A minibinder for an exposed strand and its neighboring helices

A site that combines nonpolar side chains, charged residues and an open strand poses several chemical problems at once. A partner must cover the greasy surface, replace the water it strips from backbone groups, and accommodate the charges. Such was the site on cytokinin riboside 5'-monophosphate phosphoribohydrolase from Actinomycetes, approached here with a 63-residue minibinder. All structures and binding effects described were computed, and none was measured.

Target sequence: MNQPLSVCVYCASGPRHPELLDLATRLGTAIAERGWTLVSGGGNVSAMGAVAHAARAAGGRTIGVIPKTLVHREVADTDADELVVTTTMRERKQIMEDRSDAFITLPGGNRHSRGGLRDLDRRLPGIT

Starting binder sequence: DVVDRMLNFISRMKELNRELRERLKNPGPPESFRVDFEFGGFVISVSVKVISPEEAAKLYANQ

In silico complex, binder last:
Amino acid sequence: MNQPLSVCVYCASGPRHPELLDLATRLGTAIAERGWTLVSGGGNVSAMGAVAHAARAAGGRTIGVIPKTLVHREVADTDADELVVTTTMRERKQIMEDRSDAFITLPGGNRHSRGGLRDLDRRLPGIT
Amino acid sequence: DVVDRMLNFISRMKELNRELRERLKNPGPPESFRVDFEFGGFVISVSVKVISPEEAAKLYANQ
């Protein structure tokens, strides 16, 4: 029962917080260390680049999905094990979703108070 | 470590979903599980795909 998972990490464009870049690096490393595949937007900038680089440095497989129009702006990650170049942003999003078992969304750099900004579908036993 | 908690959540949800499908033969409509984690005043959203309606349709069609 050793089926590897694929985890998509969504990175908001242009995050500036070093804490979030560090988290992205730690996520990429940890995903790879579990033998899982990283799915990203296929760019090599900021947090998106950091997560993909860390995953590969830890020996993990990476898949990037980038629309042709953003190849230059986001600096396409040609070192990805698979780089899917799409025609539209809709296709990018659809392929990222189709290729992934789970999704982690990193925020765009705004800090939030915890009050009232939660969306929980279910509470689960064993999560502490 | 928030990273371990996020990845453990993903792993547990995928294992639970697989176990549930095996036990019930015909599980109900697929759902996604979503939990928010706090990190340094930021909120990190994690969601886990249980099974898509398309995958469920394929499974039921083969039964």
């Amino acid at each position: 029962m050793n089926q590897p998972l694929s985890v998509c990490v969504y990175c908001a464009s242009g995050p500036r917080h070093p804490e979030l870049l560090d988290l992205a690096t730690r996520l990429g490393t940890a995903i790879a260390e579990r033998g899982w595949t990283l799915v990203s937007g296929g760019g090599n900038v900021s947090a998106m680049g950091a997560v993909a680089h860390a995953a590969r440095a830890a020996g993990g497989r990476t898949i990037g999905v980038i629309p042709k129009t953003l190849v230059h702006r986001e600096v396409a990650d040609t070192d990805a094990d698979e780089l899917v170049v799409t025609t539209t942003m809709r296709e990018r999003k659809q392929i990222m979703e189709d290729r992934s078992d789970a999704f982690i969304t990193l925020p765009g750099g705004n800090r939030h108070s915890r009050g009232g900004l939660r969306d929980l579908d279910r509470r689960l036993p064993g999560i502490t | 470590d928030v990273v371990d908690r996020m990845l453990n959540f993903i792993s547990r949800m995928k294992e639970l979903n697989r176990e549930l499908r095996e036990r019930l033969k015909n599980p109900g409509p697929p759902e996604s599980f979503r939990v928010d984690f706090e990190f340094g005043g930021f909120v990190i959203s994690v969601s886990v795909k249980v099974i898509s309606p398309e995958e469920a349709a394929k499974l039921y069609a083969n039964q």

At the outset, the binder's first helix laid Val3, Leu7 and Ile10 across a nonpolar patch that included the target's Leu27, Ile31, Trp36 and Ile104. Its second strand formed backbone hydrogen bonds with the target from Asp101 to Thr105, and the turn before that strand lay near the target's Glu19 and Arg111. Every substitution was made in the binder, and each variant was built on the current lead and compared with it.

Next to the starting design, the glycine 40 to lysine variant was predicted to bind better. The glycine, in the turn between the strands, had made a backbone hydrogen bond to the target's Arg111. The lysine gave this up but lay against the target's Glu19 and formed a salt bridge, while binder Ser47 gained contact with target Phe103. A long, positive side chain plausibly suited the acidic neighbor. This variant became the current lead.

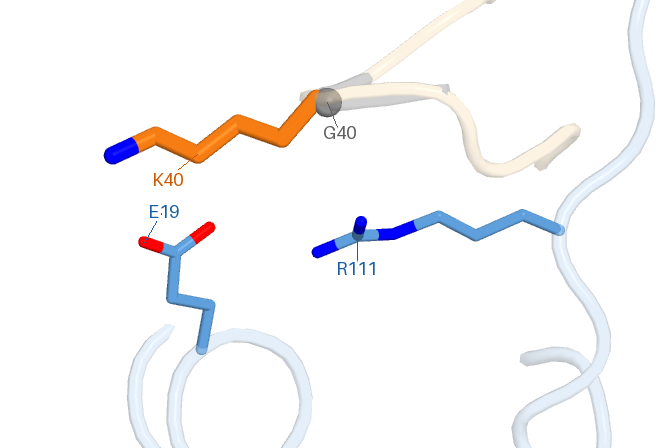
Glycine 40 to lysine near the target's Glu19 and Arg111, with the old side chain in gray, the new one in orange and target residues in blue. Each close-up shows one of several predicted models, with close polar atoms joined by dashes; the description keeps to bonds found in a majority of the models.

Applied together, leucine 7 to arginine and lysine 40 to arginine were predicted to be severely detrimental, and no reliable bound arrangement emerged. Binder Leu7 had nestled among the target's Ala30, Ile31, Arg34 and Trp36. A positive charge in that largely nonpolar recess, beside another arginine, seemed the likelier problem, although neither substitution was tested alone.

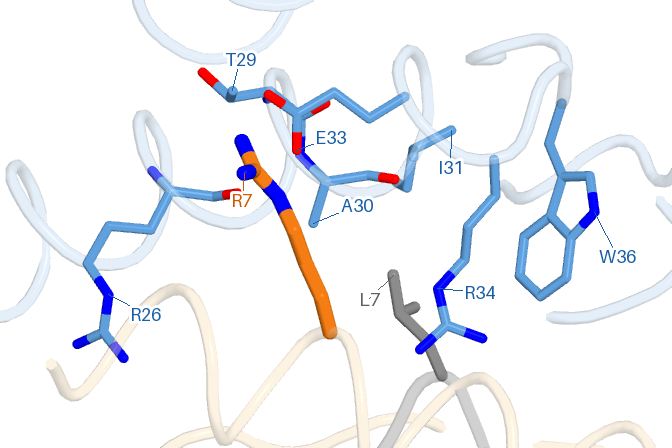
Leucine 7 to arginine, laid onto the earlier design's pose, near the target's Ala30, Ile31, Arg34 and Trp36.

Taken on its own, lysine 40 to tyrosine appeared to disfavor modelled binding. The tyrosine still touched the target's Glu19, and the backbone hydrogen bond to target Arg111 returned, but a neutral ring could not form the salt bridge. Charge therefore seemed more useful here than bulk.

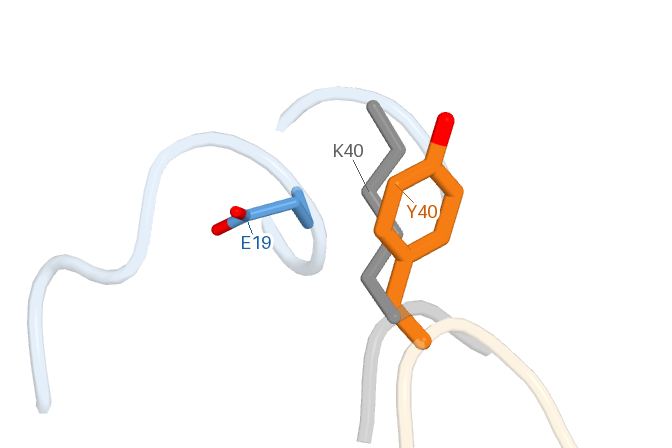
Lysine 40 to tyrosine beside the target's Glu19.

The variant combining leucine 7 to lysine, asparagine 8 to aspartate and isoleucine 44 to leucine was predicted to bind far worse than the current lead. Its placement was too uncertain for new contacts to be read. Binder Asn8 had hydrogen-bonded to target Arg34, and binder Ile44 had rested on the target's Leu23, Leu106 and Pro107. Suspicion again fell on a charge at position 7, without excluding the other changes.

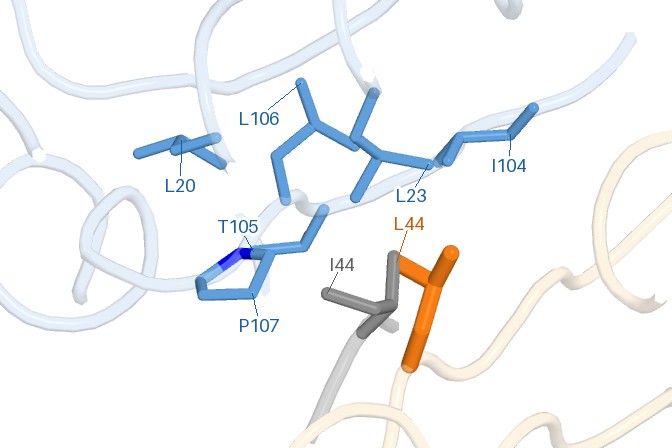
Isoleucine 44 to leucine among the target's Leu20, Leu23, Leu106 and Pro107.

Introducing serine 11 to alanine, arginine 18 to leucine and phenylalanine 37 to lysine was computed to be detrimental. The alanine touched the target's Trp36 as the serine had, and the other two positions had no lasting target contact before or after. Yet the binder moved: its Arg34 paired with target Asp119, and its Ile44 left target Pro107. An indirect effect on the fold was possible, but no single substitution could be blamed.

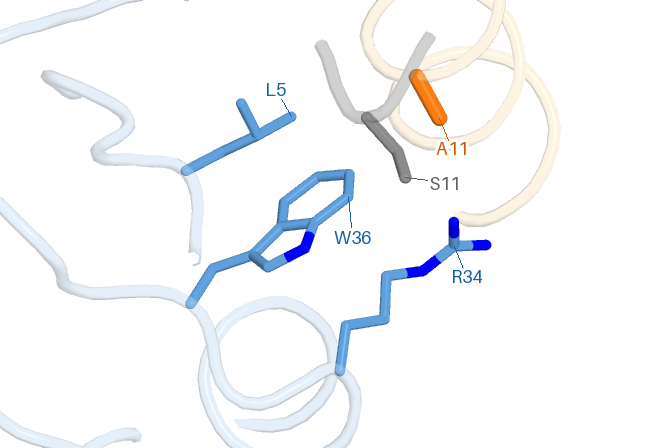
Serine 11 to alanine near the target's Leu5, Arg34 and Trp36.

Taken as a pair, serine 11 to tryptophan and valine 46 to alanine appeared neutral for predicted binding. The tryptophan kept the contact with target Trp36, whereas the alanine only grazed the target's Ile104, which the valine had covered. Binder Met6 now reached Ile104, perhaps compensating, while binder Ile10 and Ser47 lost contact with target Val7 and Phe103, respectively.

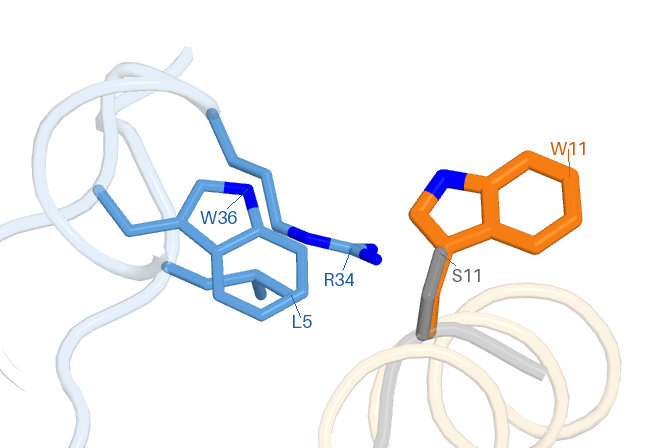
Serine 11 to tryptophan near the target's Leu5, Arg34 and Trp36.

Next to the current lead, the phenylalanine 42 to glutamate variant bound worse in the prediction. The ring, on the second strand, had spanned the target's His17, Leu20 and Pro107. The glutamate retained only Pro107, although binder Phe39 picked up Leu20. Reduced nonpolar coverage may have carried a cost in this particular background.

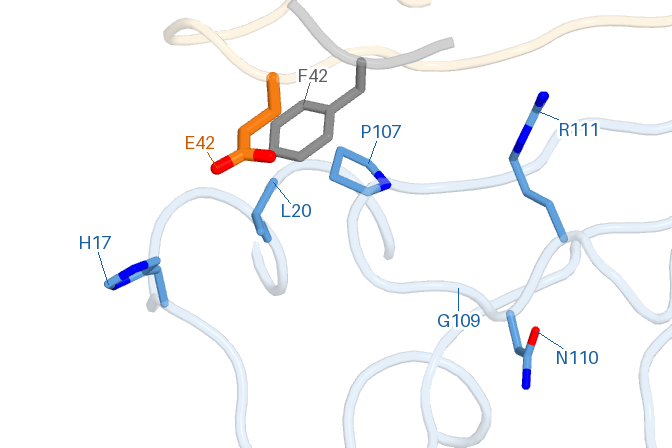
Phenylalanine 42 to glutamate near the target's His17, Leu20, Pro107 and Arg111.

Applied to this binder, arginine 5 to valine was predicted to be detrimental. Neither side chain made a persistent contact from this position in the first helix. The distant salt bridge between binder Lys40 and target Glu19 disappeared, but the local contacts offered no explanation.

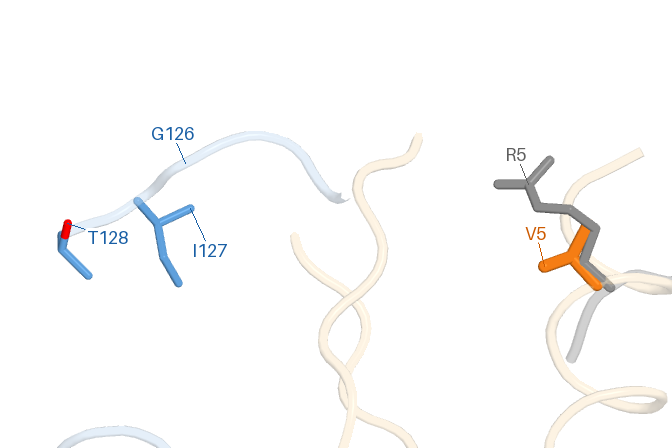
Arginine 5 to valine near the target's Gly126, Ile127 and Thr128.

Together, methionine 6 to isoleucine, phenylalanine 37 to aspartate and valine 48 to tryptophan appeared to disfavor computed binding strongly. Position 6 exchanged the target's Leu27 for Ile104, and position 37 stayed out of contact. The tryptophan pressed against the target's Leu5, Asp101 and Ala102, where the valine had only brushed the last two. The binder was displaced, losing the salt bridge from its Asp4 to target Arg34 and contacts with target Val7 and Phe103. The large ring may have acted as a wedge, though its effect was not isolated.

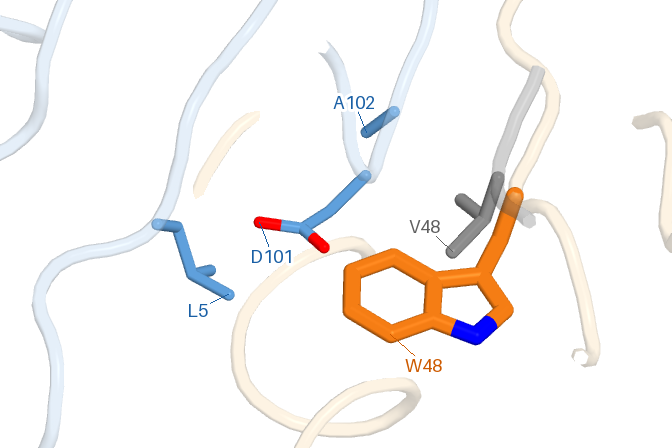
Valine 48 to tryptophan near the target's Leu5, Asp101 and Ala102, with the old binder laid onto the new pose.

The variant carrying serine 45 to proline and lysine 49 to proline was predicted to bind far worse than the current lead. Binder Pro45 preserved the backbone hydrogen bond to target Thr105 and touched the target's Leu120 and Leu124. Binder Pro49, however, lost the lysine's hydrogen bonds to the backbone of the target's Glu97, Ser100 and Asp101. The binder settled differently, and its Lys40 salt bridge opened. Proline has neither a backbone NH nor a side-chain donor, which pointed to position 49 as the likelier cause.

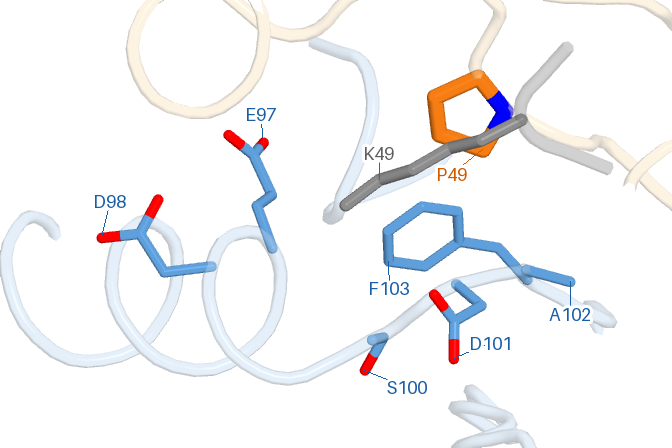
Lysine 49 to proline near the target's Glu97, Ser100, Asp101 and Phe103.

At the binder's amino terminus, aspartate 1 to glutamate was computed to be detrimental. The longer acid formed a salt bridge with the target's Arg26, which the aspartate had scarcely reached in the current lead, but the bridge from binder Lys40 to target Glu19 was lost. An exposed ion pair at a chain end may have been worth little.

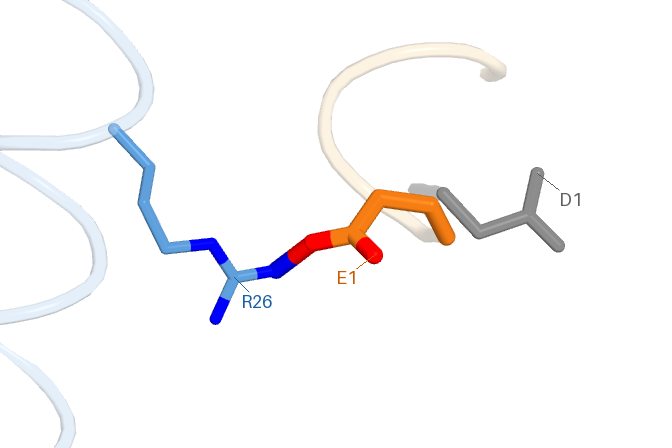
Aspartate 1 to glutamate beside the target's Arg26.

Taken together, lysine 25 to proline and serine 52 to aspartate appeared to favor modelled binding. Both lay in loops, with no sustained target contact before or after, so the interface did not explain the gain. A stiffer loop or a more negative net charge might have contributed. Both substitutions entered the current lead.

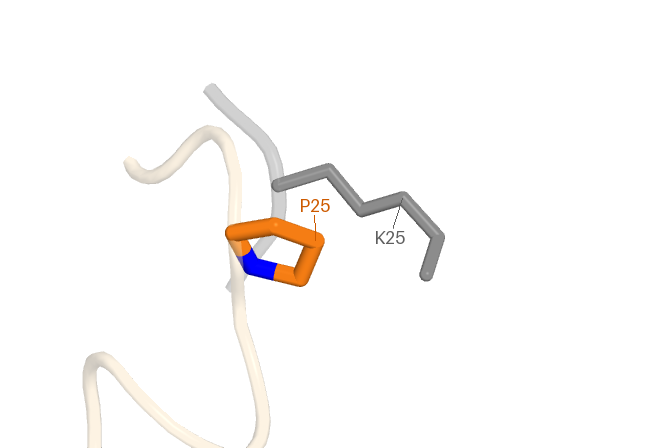
Lysine 25 to proline, with no target residue close enough to be drawn.

Against this new lead, the variant with valine 3 to glutamate, phenylalanine 42 to tyrosine and valine 48 to histidine was predicted to bind worse. The glutamate added a salt bridge to target Arg26, the tyrosine traded target His17 for a hydrogen bond to Glu19, and the histidine stayed against target Ala102. Elsewhere, binder Lys14 lost its bridge to target Asp101, binder Ile44 left target Leu23 and Pro107, and binder Arg34 approached the like-charged target Arg111. These costs apparently outweighed the gains, which included new contacts with the target's Arg122 and Thr128.

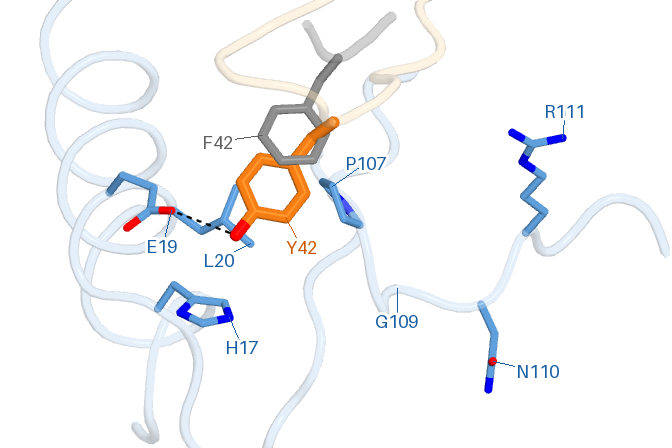
Phenylalanine 42 to tyrosine near the target's His17, Glu19, Leu20 and Pro107.

Applied jointly, arginine 18 to serine, isoleucine 44 to glutamate and lysine 49 to arginine were predicted to be detrimental. Position 18 remained out of contact. The glutamate lost target Leu106 and placed a charge against the nonpolar Leu23 and Pro107. The arginine still bonded to the backbone of target Glu97 and Ser100, but the main-chain bond to Asp101 was gone. Either interface change could have been responsible.

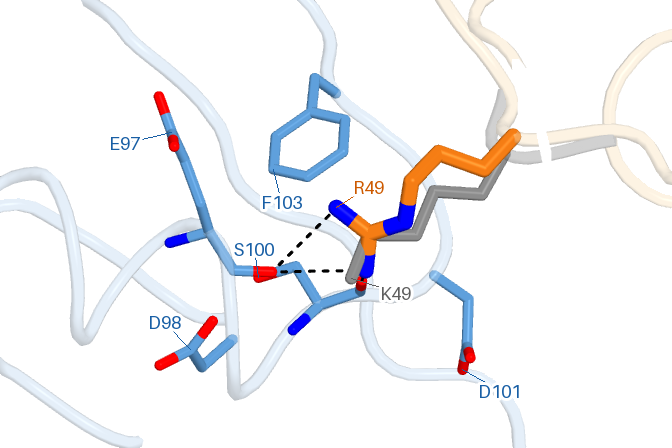
Lysine 49 to arginine near the target's Glu97, Ser100, Asp101 and Phe103.

As a set, aspartate 1 to serine, serine 32 to leucine and serine 45 to proline appeared to favor computed binding. Binder Ser1 gave up a salt bridge with target Arg26. On the first strand, binder Leu32 reached the target's Phe103 and Leu124, where the serine had touched Ile127. Binder Pro45 kept the backbone bond to target Thr105, presumably through its carbonyl, and rested against Thr105 and Leu117. Added nonpolar contact was a plausible shared benefit, and the result reinforced the suspicion that position 49 had spoiled the double proline variant. All three substitutions were carried forward.

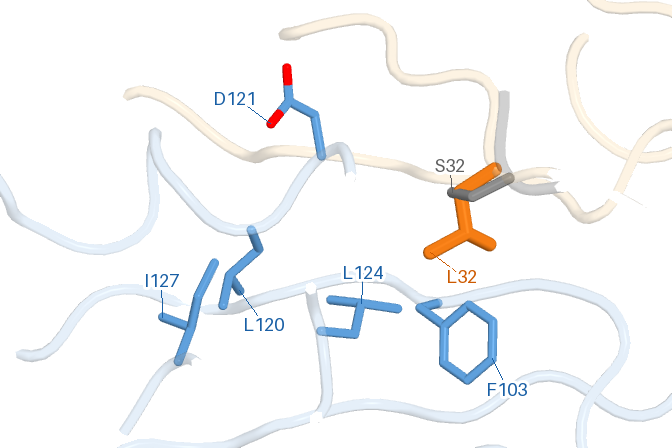
Serine 32 to leucine near the target's Phe103, Leu124 and Ile127.

Next to the current lead, the variant with leucine 7 to alanine and serine 11 to isoleucine was predicted to bind about equally well. The alanine kept the target's Arg34 and Trp36 but no longer reached Ala30 or Ile31, and the isoleucine stayed against Trp36. Binder Asn8 lost its hydrogen bond, and binder Ile10 and Leu32 each made less contact. Position 7 thus seemed to tolerate shrinkage better than charge, at least with a larger neighbor. The lead was retained.

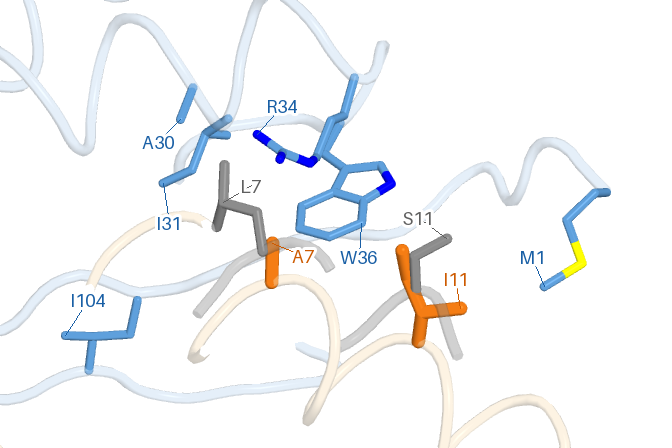
Leucine 7 to alanine and serine 11 to isoleucine near the target's Ala30, Ile31, Arg34 and Trp36.

Applied to this later lead, phenylalanine 42 to glutamate was predicted to be neutral. As before, the glutamate kept target Pro107 and lost His17 and Leu20, and this time binder Ile44 also left target Leu23. The contacts did not explain the milder outcome, which suggested that the ring's value depended on the rest of the binder. The phenylalanine was kept.

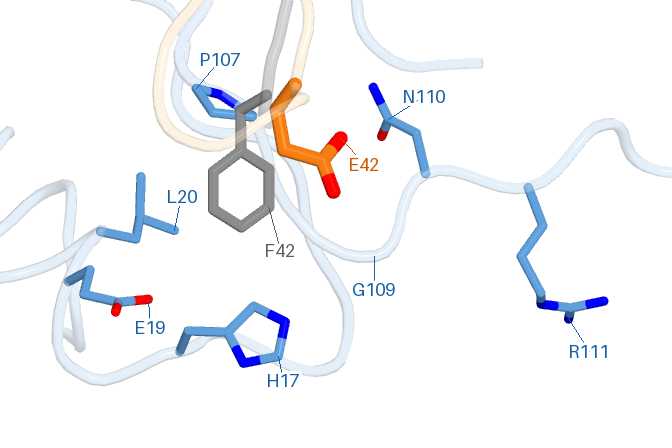
Phenylalanine 42 to glutamate near the target's His17, Glu19, Leu20 and Pro107.

The best design carried aspartate 1 to serine, lysine 25 to proline, serine 32 to leucine, glycine 40 to lysine, serine 45 to proline and serine 52 to aspartate. It was predicted to bind far better than the starting design, with a confidently modelled interface.

Final binder sequence: SVVDRMLNFISRMKELNRELRERLPNPGPPELFRVDFEFKGFVIPVSVKVIDPEEAAKLYANQ

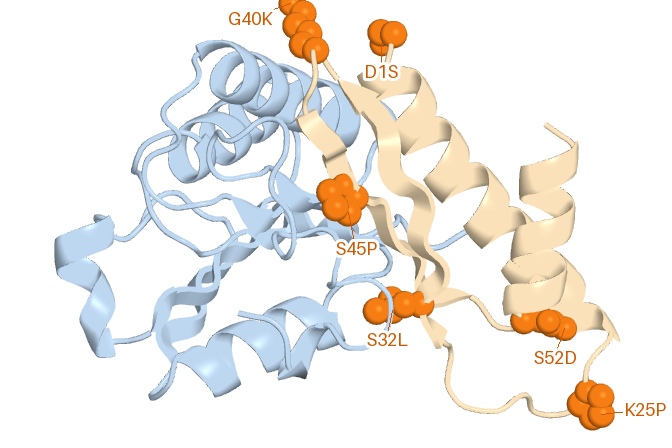
The final complex, with the target in pale blue, the binder in pale orange and side chains that differ from the start as orange spheres.

The predictions favored a binder that paired with the target's strand and covered the nonpolar surface on both sides. Binder positions 45, 47 and 49 supplied the backbone bonds, with proline accommodated at 45 and lysine preferred at 49, where it also reached target Glu97 and Ser100. The best design placed nonpolar side chains at binder positions 3, 7 and 10 along the patch around target Leu27 and Trp36, at 32 against target Phe103 and Leu124, and at 44 against target Leu23 and Pro107. At the rim, binder Asp4 and Lys14 paired with target Arg34 and Asp101. Lysine was favored at 40 beside target Glu19, although its salt bridge was absent from the final model.

Binder position 11 accepted varied sizes, and phenylalanine at 42 was helpful in only one of two backgrounds. The predictions argued against charge at 7 or 44, a large ring at 48 and proline at 49, though each was seen only alongside other substitutions. Extra salt bridges to target Arg26 brought no predicted gain.